Side-chain changes in a minibinder against MPT53

The target was the soluble secreted antigen MPT53 from Actinomycetes.

Target sequence: MLLAVLLIAGCGSRTPAEGTQLDFTAQTLDGRPFSGASLAGRPAVLWFWAPWCPTCQKEAPLVAQVAAANPAVTFVGVGARDQPDALQEFAAKYGVEGFTELADTDAAVWARFGVTRQPAYAFISPGGEVEVVKGSLSEAELSARVQALKNS

Starting binder sequence: NELIILKIIYKSIYKIFSDIIDYIFDKPADKIEKKIRKYLKKLGLEEEAEDVLDTVNYYMFQPKRGVVHKVKRPLDRIYYYFYRLIKRR

Modelled complex:
């Protein structure tokens, strides 16, 4: 039974086009340029959110908590589906200014990772392998994935 | 130093009002979301429910945001007044 469950879990998508997926530019919430290439070489987590999303609002403190507990992992928030002022207000209100936040108002970064609906996560290994997880994660699930990423 | 204390006071007052606004708006919004999910599930439209809820959540957020801005504007004017006062020192 346990072996069968492991085999099913092994059907997760792996994306071999690491350089292509990280070959993007964006703007931070405060208007500074950001290069996706800067994520290479270290474990990274992208968190995709919208300011009007109730699940994102509830999840934000948990993401901030896991990010603070794992300074070796680069966390980047990718806000979209609203205007820049709404994105800035969300980040301030829900306490996610402690790591880089991107203003993805045209959803270009979302599209690059195949994300169409919030919340979602992209787990990026130091070697550039990307796993996209669509939907909400509990603190325990997020922490477990972050630990697995650090060991990869 | 005095600017740090002023900013802490501002953020604390803003948080209190923001939490009150959240309480007023979020409970009815949660009820509406649950009702929409329930009815769409009965119709076999669970996949479509998420697109509907994104639209609903976006539009229900706008009045809440408007109320927050109405509280934020006078709070910002008070903060700026004291910021100028401290800056002269």
């Amino acid at each position: 039974m346990l072996l069968a469950v492991l085999l099913i879990a092994g059907c997760g998508s792996r994306t071999p086009a690491e350089g292509t997926q990280l070959d993007f530019t964006a703007q931070t919430l405060d208007g500074r340029p950001f290069s996706g290439a800067s994520l290479a070489g270290r474990p990274a987590v992208l968190w995709f959110w919208a300011p009007w999303c109730p699940t994102c609002q509830k999840e934000a403190p948990l993401v901030a908590q896991v990010a603070a507990a794992n300074p070796a992992v680069t966390f980047v928030g990718v806000g979209a589906r609203d205007q820049p002022d709404a994105l800035q207000e969300f980040a301030a209100k829900y306490g996610v200014e402690g790591f880089t936040e991107l203003a993805d108002t045209d959803a270009a970064v979302w599209a690059r990772f195949g994300v169409t609906r919030q919340p979602a996560y992209a787990f990026i290994s130091p070697g550039g392998e990307v796993e996209v997880v669509k939907g909400s994660l509990s603190e325990a699930e997020l922490s477990a994935r972050v630990q697995a990423l650090k060991n990869s | 130093n005095e600017l740090i204390i002023l900013k802490i006071i501002y953020k604390s007052i803003y948080k209190i009002f923001s939490d009150i606004i959240d309480y007023i708006f979020d409970k009815p919004a949660d009820k509406i979301e649950k009702k929409i999910r329930k009815y769409l599930k009965k119709l076999g439209l669970e996949e479509e429910a998420e697109d509907v809820l994104d639209t609903v959540n976006y539009y229900m957020f706008q009045p809440k945001r408007g109320v927050v801005h109405k509280v934020k504007r006078p709070l910002d004017r008070i903060y700026y007044y004291f910021y100028r006062l401290i800056k002269r020192r």

No binding was measured for this work; every structure and outcome is a computed prediction.

The first variant combined binder changes p.Asp22Val and p.Asp54Glu, and the predicted call was far worse than the starting design, which remained the incumbent. On binder helix 1, Asp22 had formed a salt bridge with target Lys93. On helix 2, Asp54 had engaged target Trp52, Arg81, Arg117 and Gln118. The variant could not be placed reliably, but valine lacks the charge, and the longer glutamate may have fitted poorly between the arginines.

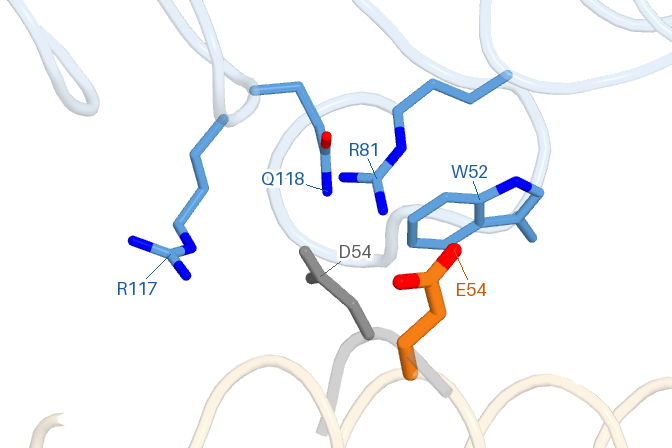
The p.Asp54Glu change overlaid on the earlier pose, with the old side chain gray, the new one orange, and target Trp52, Arg81, Arg117 and Gln118 blue. These views use one predicted model apiece and draw its polar contacts as dashes; a bond that most other predictions lack is treated as absent in the text.

As a variant of the incumbent, p.Asn57Met with p.Arg65Tyr was predicted to be a far weaker binder. On binder helix 2, Asn57 had rested against target Trp52 and Pro54, while Arg65 had paired with target Asp85 and touched Ala86. No dependable pose emerged, possibly because tyrosine could not replace that salt bridge.

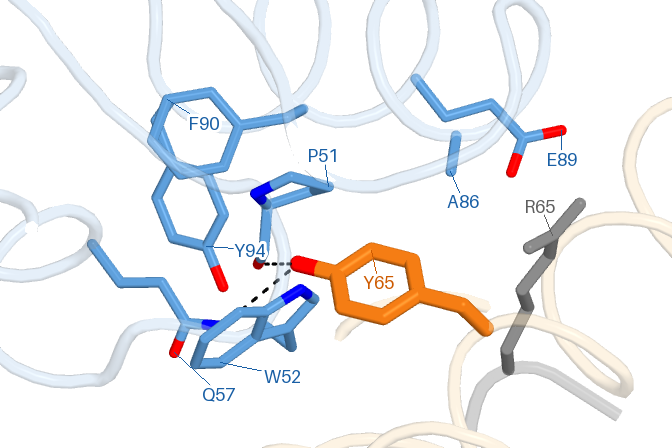
The p.Arg65Tyr change, with target residues including Trp52, Ala86 and Glu89.

In the p.Ala29Arg and p.Asn57Lys variant, modelled binding was far stronger than in the incumbent. Binder Ala29, on helix 1, had lacked a steady contact, whereas arginine reached target Pro54. Binder Lys57 kept the packing against target Trp52 and Pro54, and binder Gln62 gained a hydrogen bond to target Asp82. The longer side chains may have covered this nonpolar patch more fully. Both changes were carried forward.

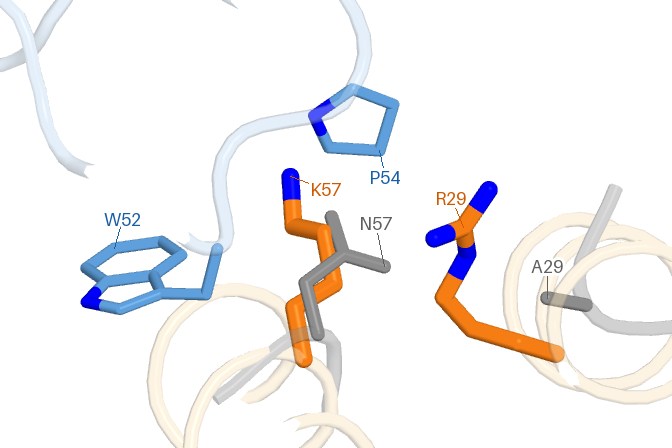
The p.Asn57Lys and p.Ala29Arg changes beside target Trp52 and Pro54.

For p.Asp54Thr with p.Tyr58Leu, the computed call was far worse than the incumbent. Binder Asp54 had bridged target Arg81 and Arg117, and binder Tyr58, a turn along the helix, had lain against target Trp52. The new pose was uncertain, though losing both a carboxylate and an aromatic ring was a plausible cause.

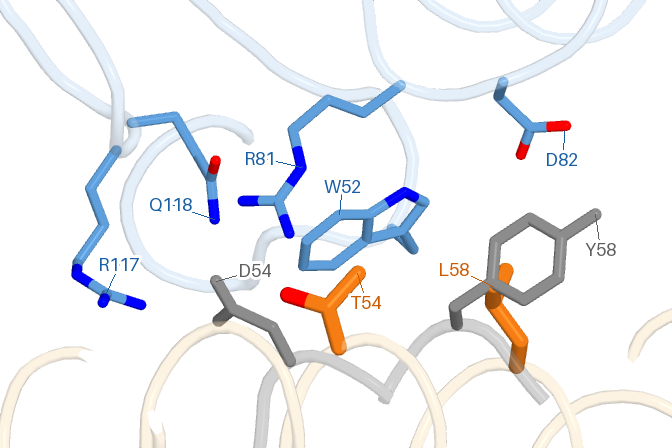
The p.Asp54Thr and p.Tyr58Leu changes on the earlier pose, near target Trp52, Arg81 and Arg117.

Relative to the incumbent, p.Arg29Lys with p.Arg65Glu gave a much weaker predicted binder. Binder Arg29 had touched target Pro54, and binder Arg65 had by then paired with both Asp85 and Glu89 of the target. No reliable contacts could be assigned afterwards, but a glutamate would probably be repelled by those two acids.

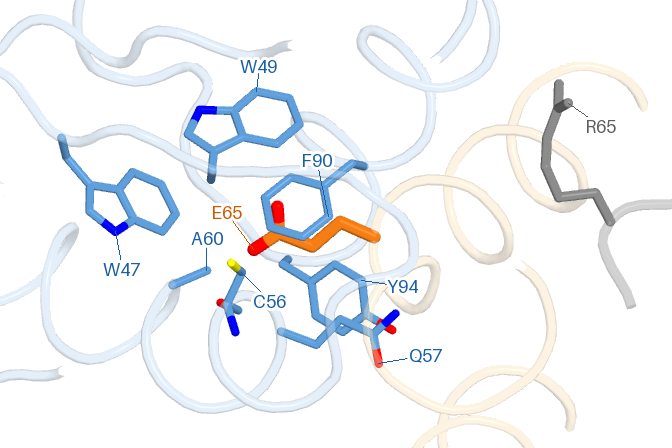
The p.Arg65Glu change on the earlier pose, with target residues including Trp49, Gln57 and Phe90.

With p.Glu48Lys and p.Lys57Tyr, binding was predicted to be stronger than in the incumbent. Binder position 48, on helix 2, made no lasting contact before or after. Binder Tyr57 met the same target residues as the lysine, Trp52 and Pro54, and its flat ring may have suited their rings better, although its contribution was not isolated. This variant became the incumbent.

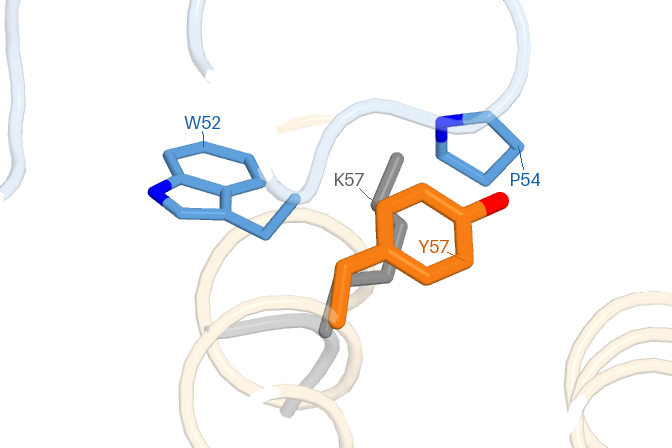
The p.Lys57Tyr change beside target Trp52 and Pro54.

The predicted call on p.Asp51Glu with p.Gln62Asp was far worse. On binder helix 2, Asp51 had formed a salt bridge with target Arg117, and Gln62 a hydrogen bond with target Asp82. The variant found no convincing placement. Unlike an amide, a carboxylate cannot donate a hydrogen bond, and it may have repelled the target aspartate.

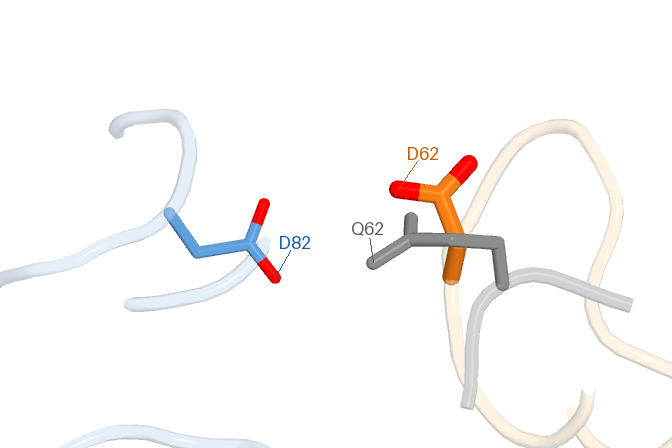
The p.Gln62Asp change on the earlier pose, with target Asp82.

As a variant of the incumbent, p.Asp22Gln with p.Tyr57Glu was expected to bind far more weakly. It removed the charge that had paired with target Lys93 and put an acid where a ring had covered target Trp52 and Pro54. Either could have been costly, and the resulting pose was too uncertain to interpret.

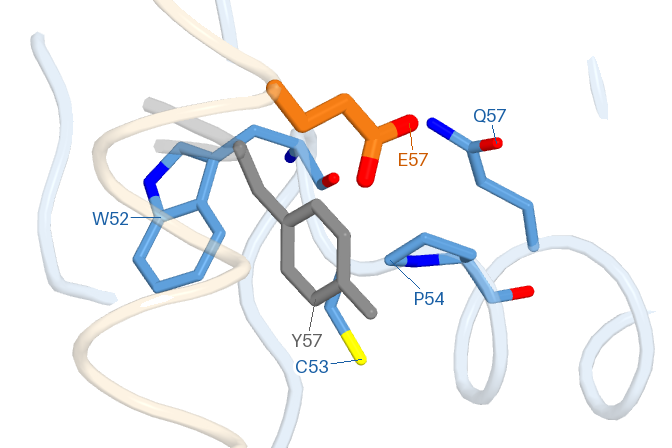
The p.Tyr57Glu change on the earlier pose, near target Trp52, Cys53, Pro54 and Gln57.

In the p.Asp54Tyr and p.Tyr58Ile variant, computed binding was far weaker than in the incumbent. Both original binder residues had contacted target Trp52, and the aspartate had also held target Arg81, Arg117 and Gln118. No trustworthy pose remained. A bulky neutral ring probably suited the basic site poorly, and isoleucine may have offered the tryptophan less surface.

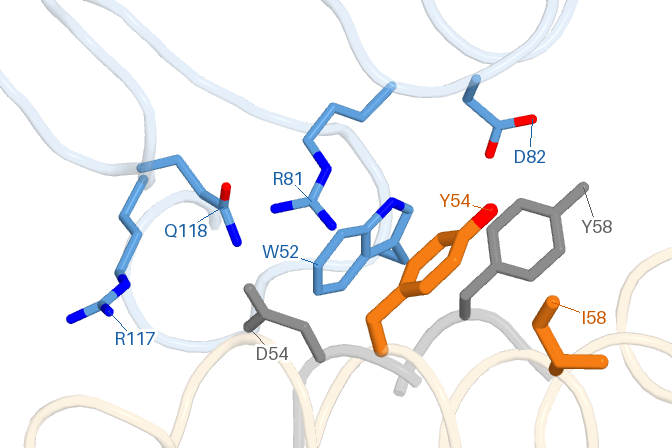
The p.Asp54Tyr and p.Tyr58Ile changes near target Trp52, Arg81, Arg117 and Gln118.

For p.Glu50Lys with p.Gln62Glu, the modelled call was far worse. Binder Glu50, on helix 2, had leaned on target Arg117 and made a backbone hydrogen bond to it, while binder Gln62 had bonded to target Asp82. The complex was poorly defined, perhaps because each change set a like charge beside its former partner.

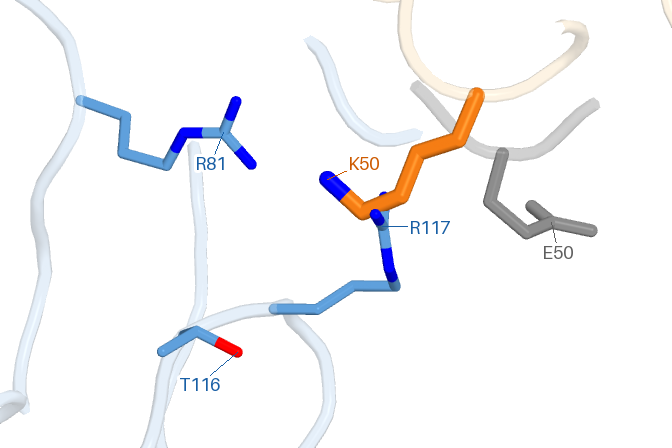
The p.Glu50Lys change on the earlier pose, near target Arg81, Thr116 and Arg117.

Compared with the incumbent, p.Tyr57Val with p.Phe61Ile was a far weaker predicted binder. Binder Val57 still touched target Trp52 and Pro54. Binder Phe61, on helix 2, had covered target Pro51 and Trp52, but isoleucine reached only the tryptophan. Binder Gln62 lost its hydrogen bond, and binder Arg65 left target Asp85 and Ala86 for Asp82. The smaller, branched side chains apparently let the interface shift.

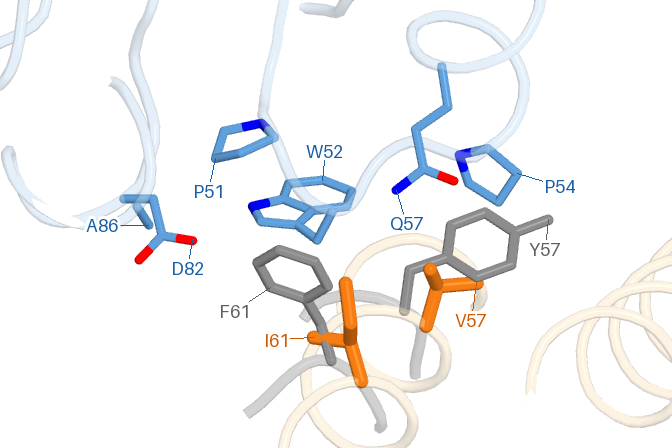
The p.Phe61Ile and p.Tyr57Val changes near target Pro51, Trp52 and Pro54.

With p.Arg29Ser and p.Tyr57Asp, predicted binding was much weaker than in the incumbent. Binder Ser29 no longer reached target Pro54, and the bond from binder Gln62 to target Asp82 disappeared. Binder Asp57 stayed against target Trp52 and Pro54, where a small charged group was probably a poor substitute for a ring.

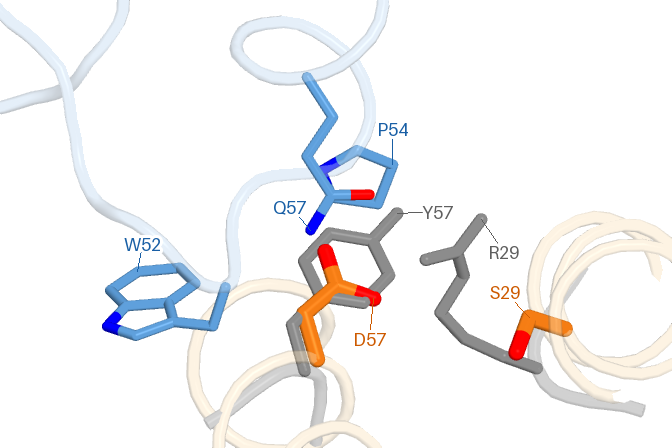
The p.Tyr57Asp and p.Arg29Ser changes with target Trp52, Pro54 and Gln57.

The computed call on p.Asp54His with p.Phe61Ile was far worse. Binder His54 kept contact with target Trp52 but lost both arginine salt bridges and the hydrogen bond to target Gln118. Binder Ile61 lost target Pro51, and binder Arg65 again replaced Gln62 as the partner of target Asp82. This rearrangement appeared in both variants containing p.Phe61Ile, suggesting that the phenylalanine helped seat the helix.

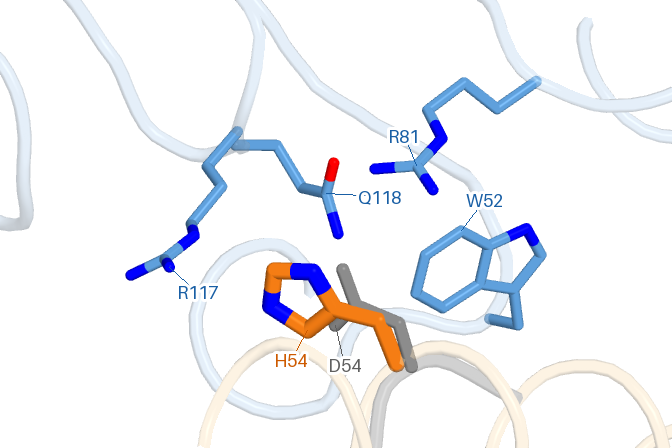
The p.Asp54His change with target Trp52, Arg81, Arg117 and Gln118.

As a variant of the incumbent, p.Ser18Glu with p.Tyr59Asn was predicted to be a stronger binder. On binder helix 1, Ser18 had made a hydrogen bond to target Lys93, whereas glutamate lay against that lysine and formed a salt bridge. Binder position 59, on helix 2, had no steady contact in either form. The new charge pair was a plausible explanation, though not tested alone, and both changes were kept.

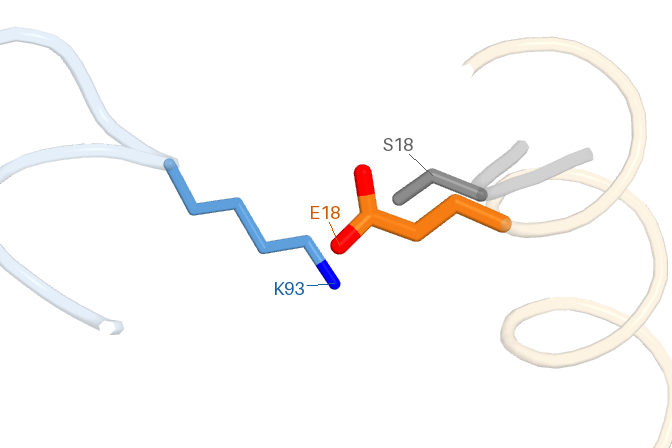
The p.Ser18Glu change beside target Lys93.

In the p.Glu50Lys and p.Asp51Ala variant, modelled binding was far weaker than in the incumbent. Binder Lys50 still rested on target Arg117 and exchanged its hydrogen bond there for one to the backbone of target Gln118. Binder Ala51 only grazed the arginine, losing the salt bridge. The new bond seemingly could not offset removing two acids from this basic site.

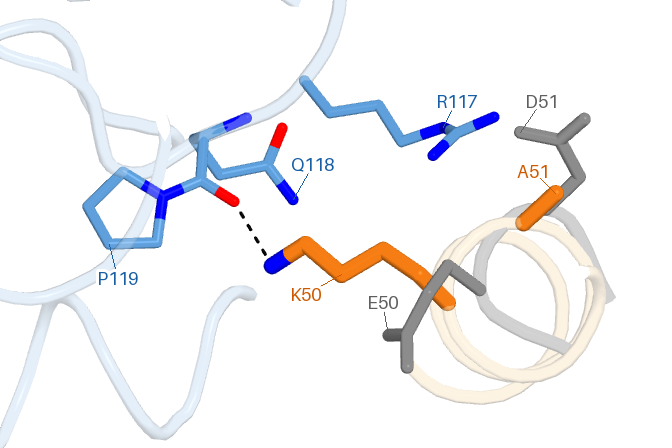
The p.Glu50Lys and p.Asp51Ala changes with target Arg117, Gln118 and Pro119.

For p.Arg29Asn with p.Tyr58Lys, the predicted call was far worse. Binder Asn29 fell short of target Pro54. Binder Lys58 retained contact with target Trp52 and added a hydrogen bond to the backbone of target Arg81, but binder Gln62 released target Asp82. Poorer coverage of the nonpolar patch may have outweighed the added bond.

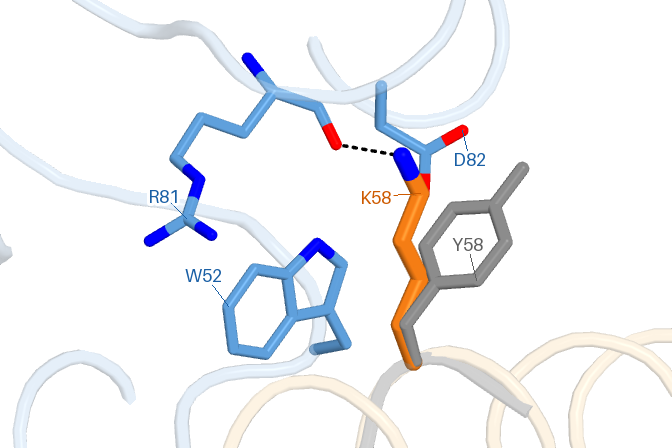
The p.Tyr58Lys change with target Trp52, Arg81 and Asp82.

The best design carried p.Ser18Glu, p.Ala29Arg, p.Glu48Lys, p.Asn57Tyr and p.Tyr59Asn. It was predicted to bind far better than the start, with a confidently modelled interface.

Final binder sequence: NELIILKIIYKSIYKIFEDIIDYIFDKPRDKIEKKIRKYLKKLGLEEKAEDVLDTVYYNMFQPKRGVVHKVKRPLDRIYYYFYRLIKRR

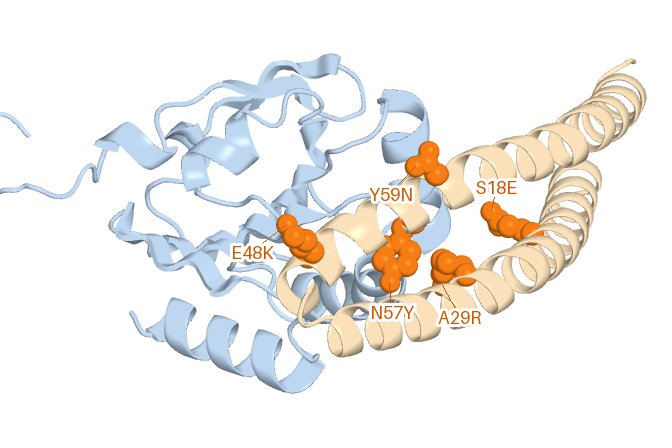
The final complex, with the target pale blue, the binder pale orange and side chains that differ from the start as orange spheres.

Overall, the predictions favored covering target Pro51, Trp52 and Pro54 with aromatic rings at binder positions 57, 58 and 61, helped by a long arginine at 29. Around this core they favored complementary polar groups: binder Glu50, Asp51 and Asp54 facing target Arg117, with Asp54 also reaching target Arg81; acids at binder positions 18 and 22 facing target Lys93; a neutral amide at binder position 62 facing target Asp82; and binder Arg65 facing target Asp85 and Glu89. Because changes came in pairs, these individual preferences remained inferences. The changes to avoid, by prediction, were replacing the core rings with branched or charged residues, shortening binder Arg29, altering binder Asp54 even to glutamate, and removing or reversing the surrounding charge pairs.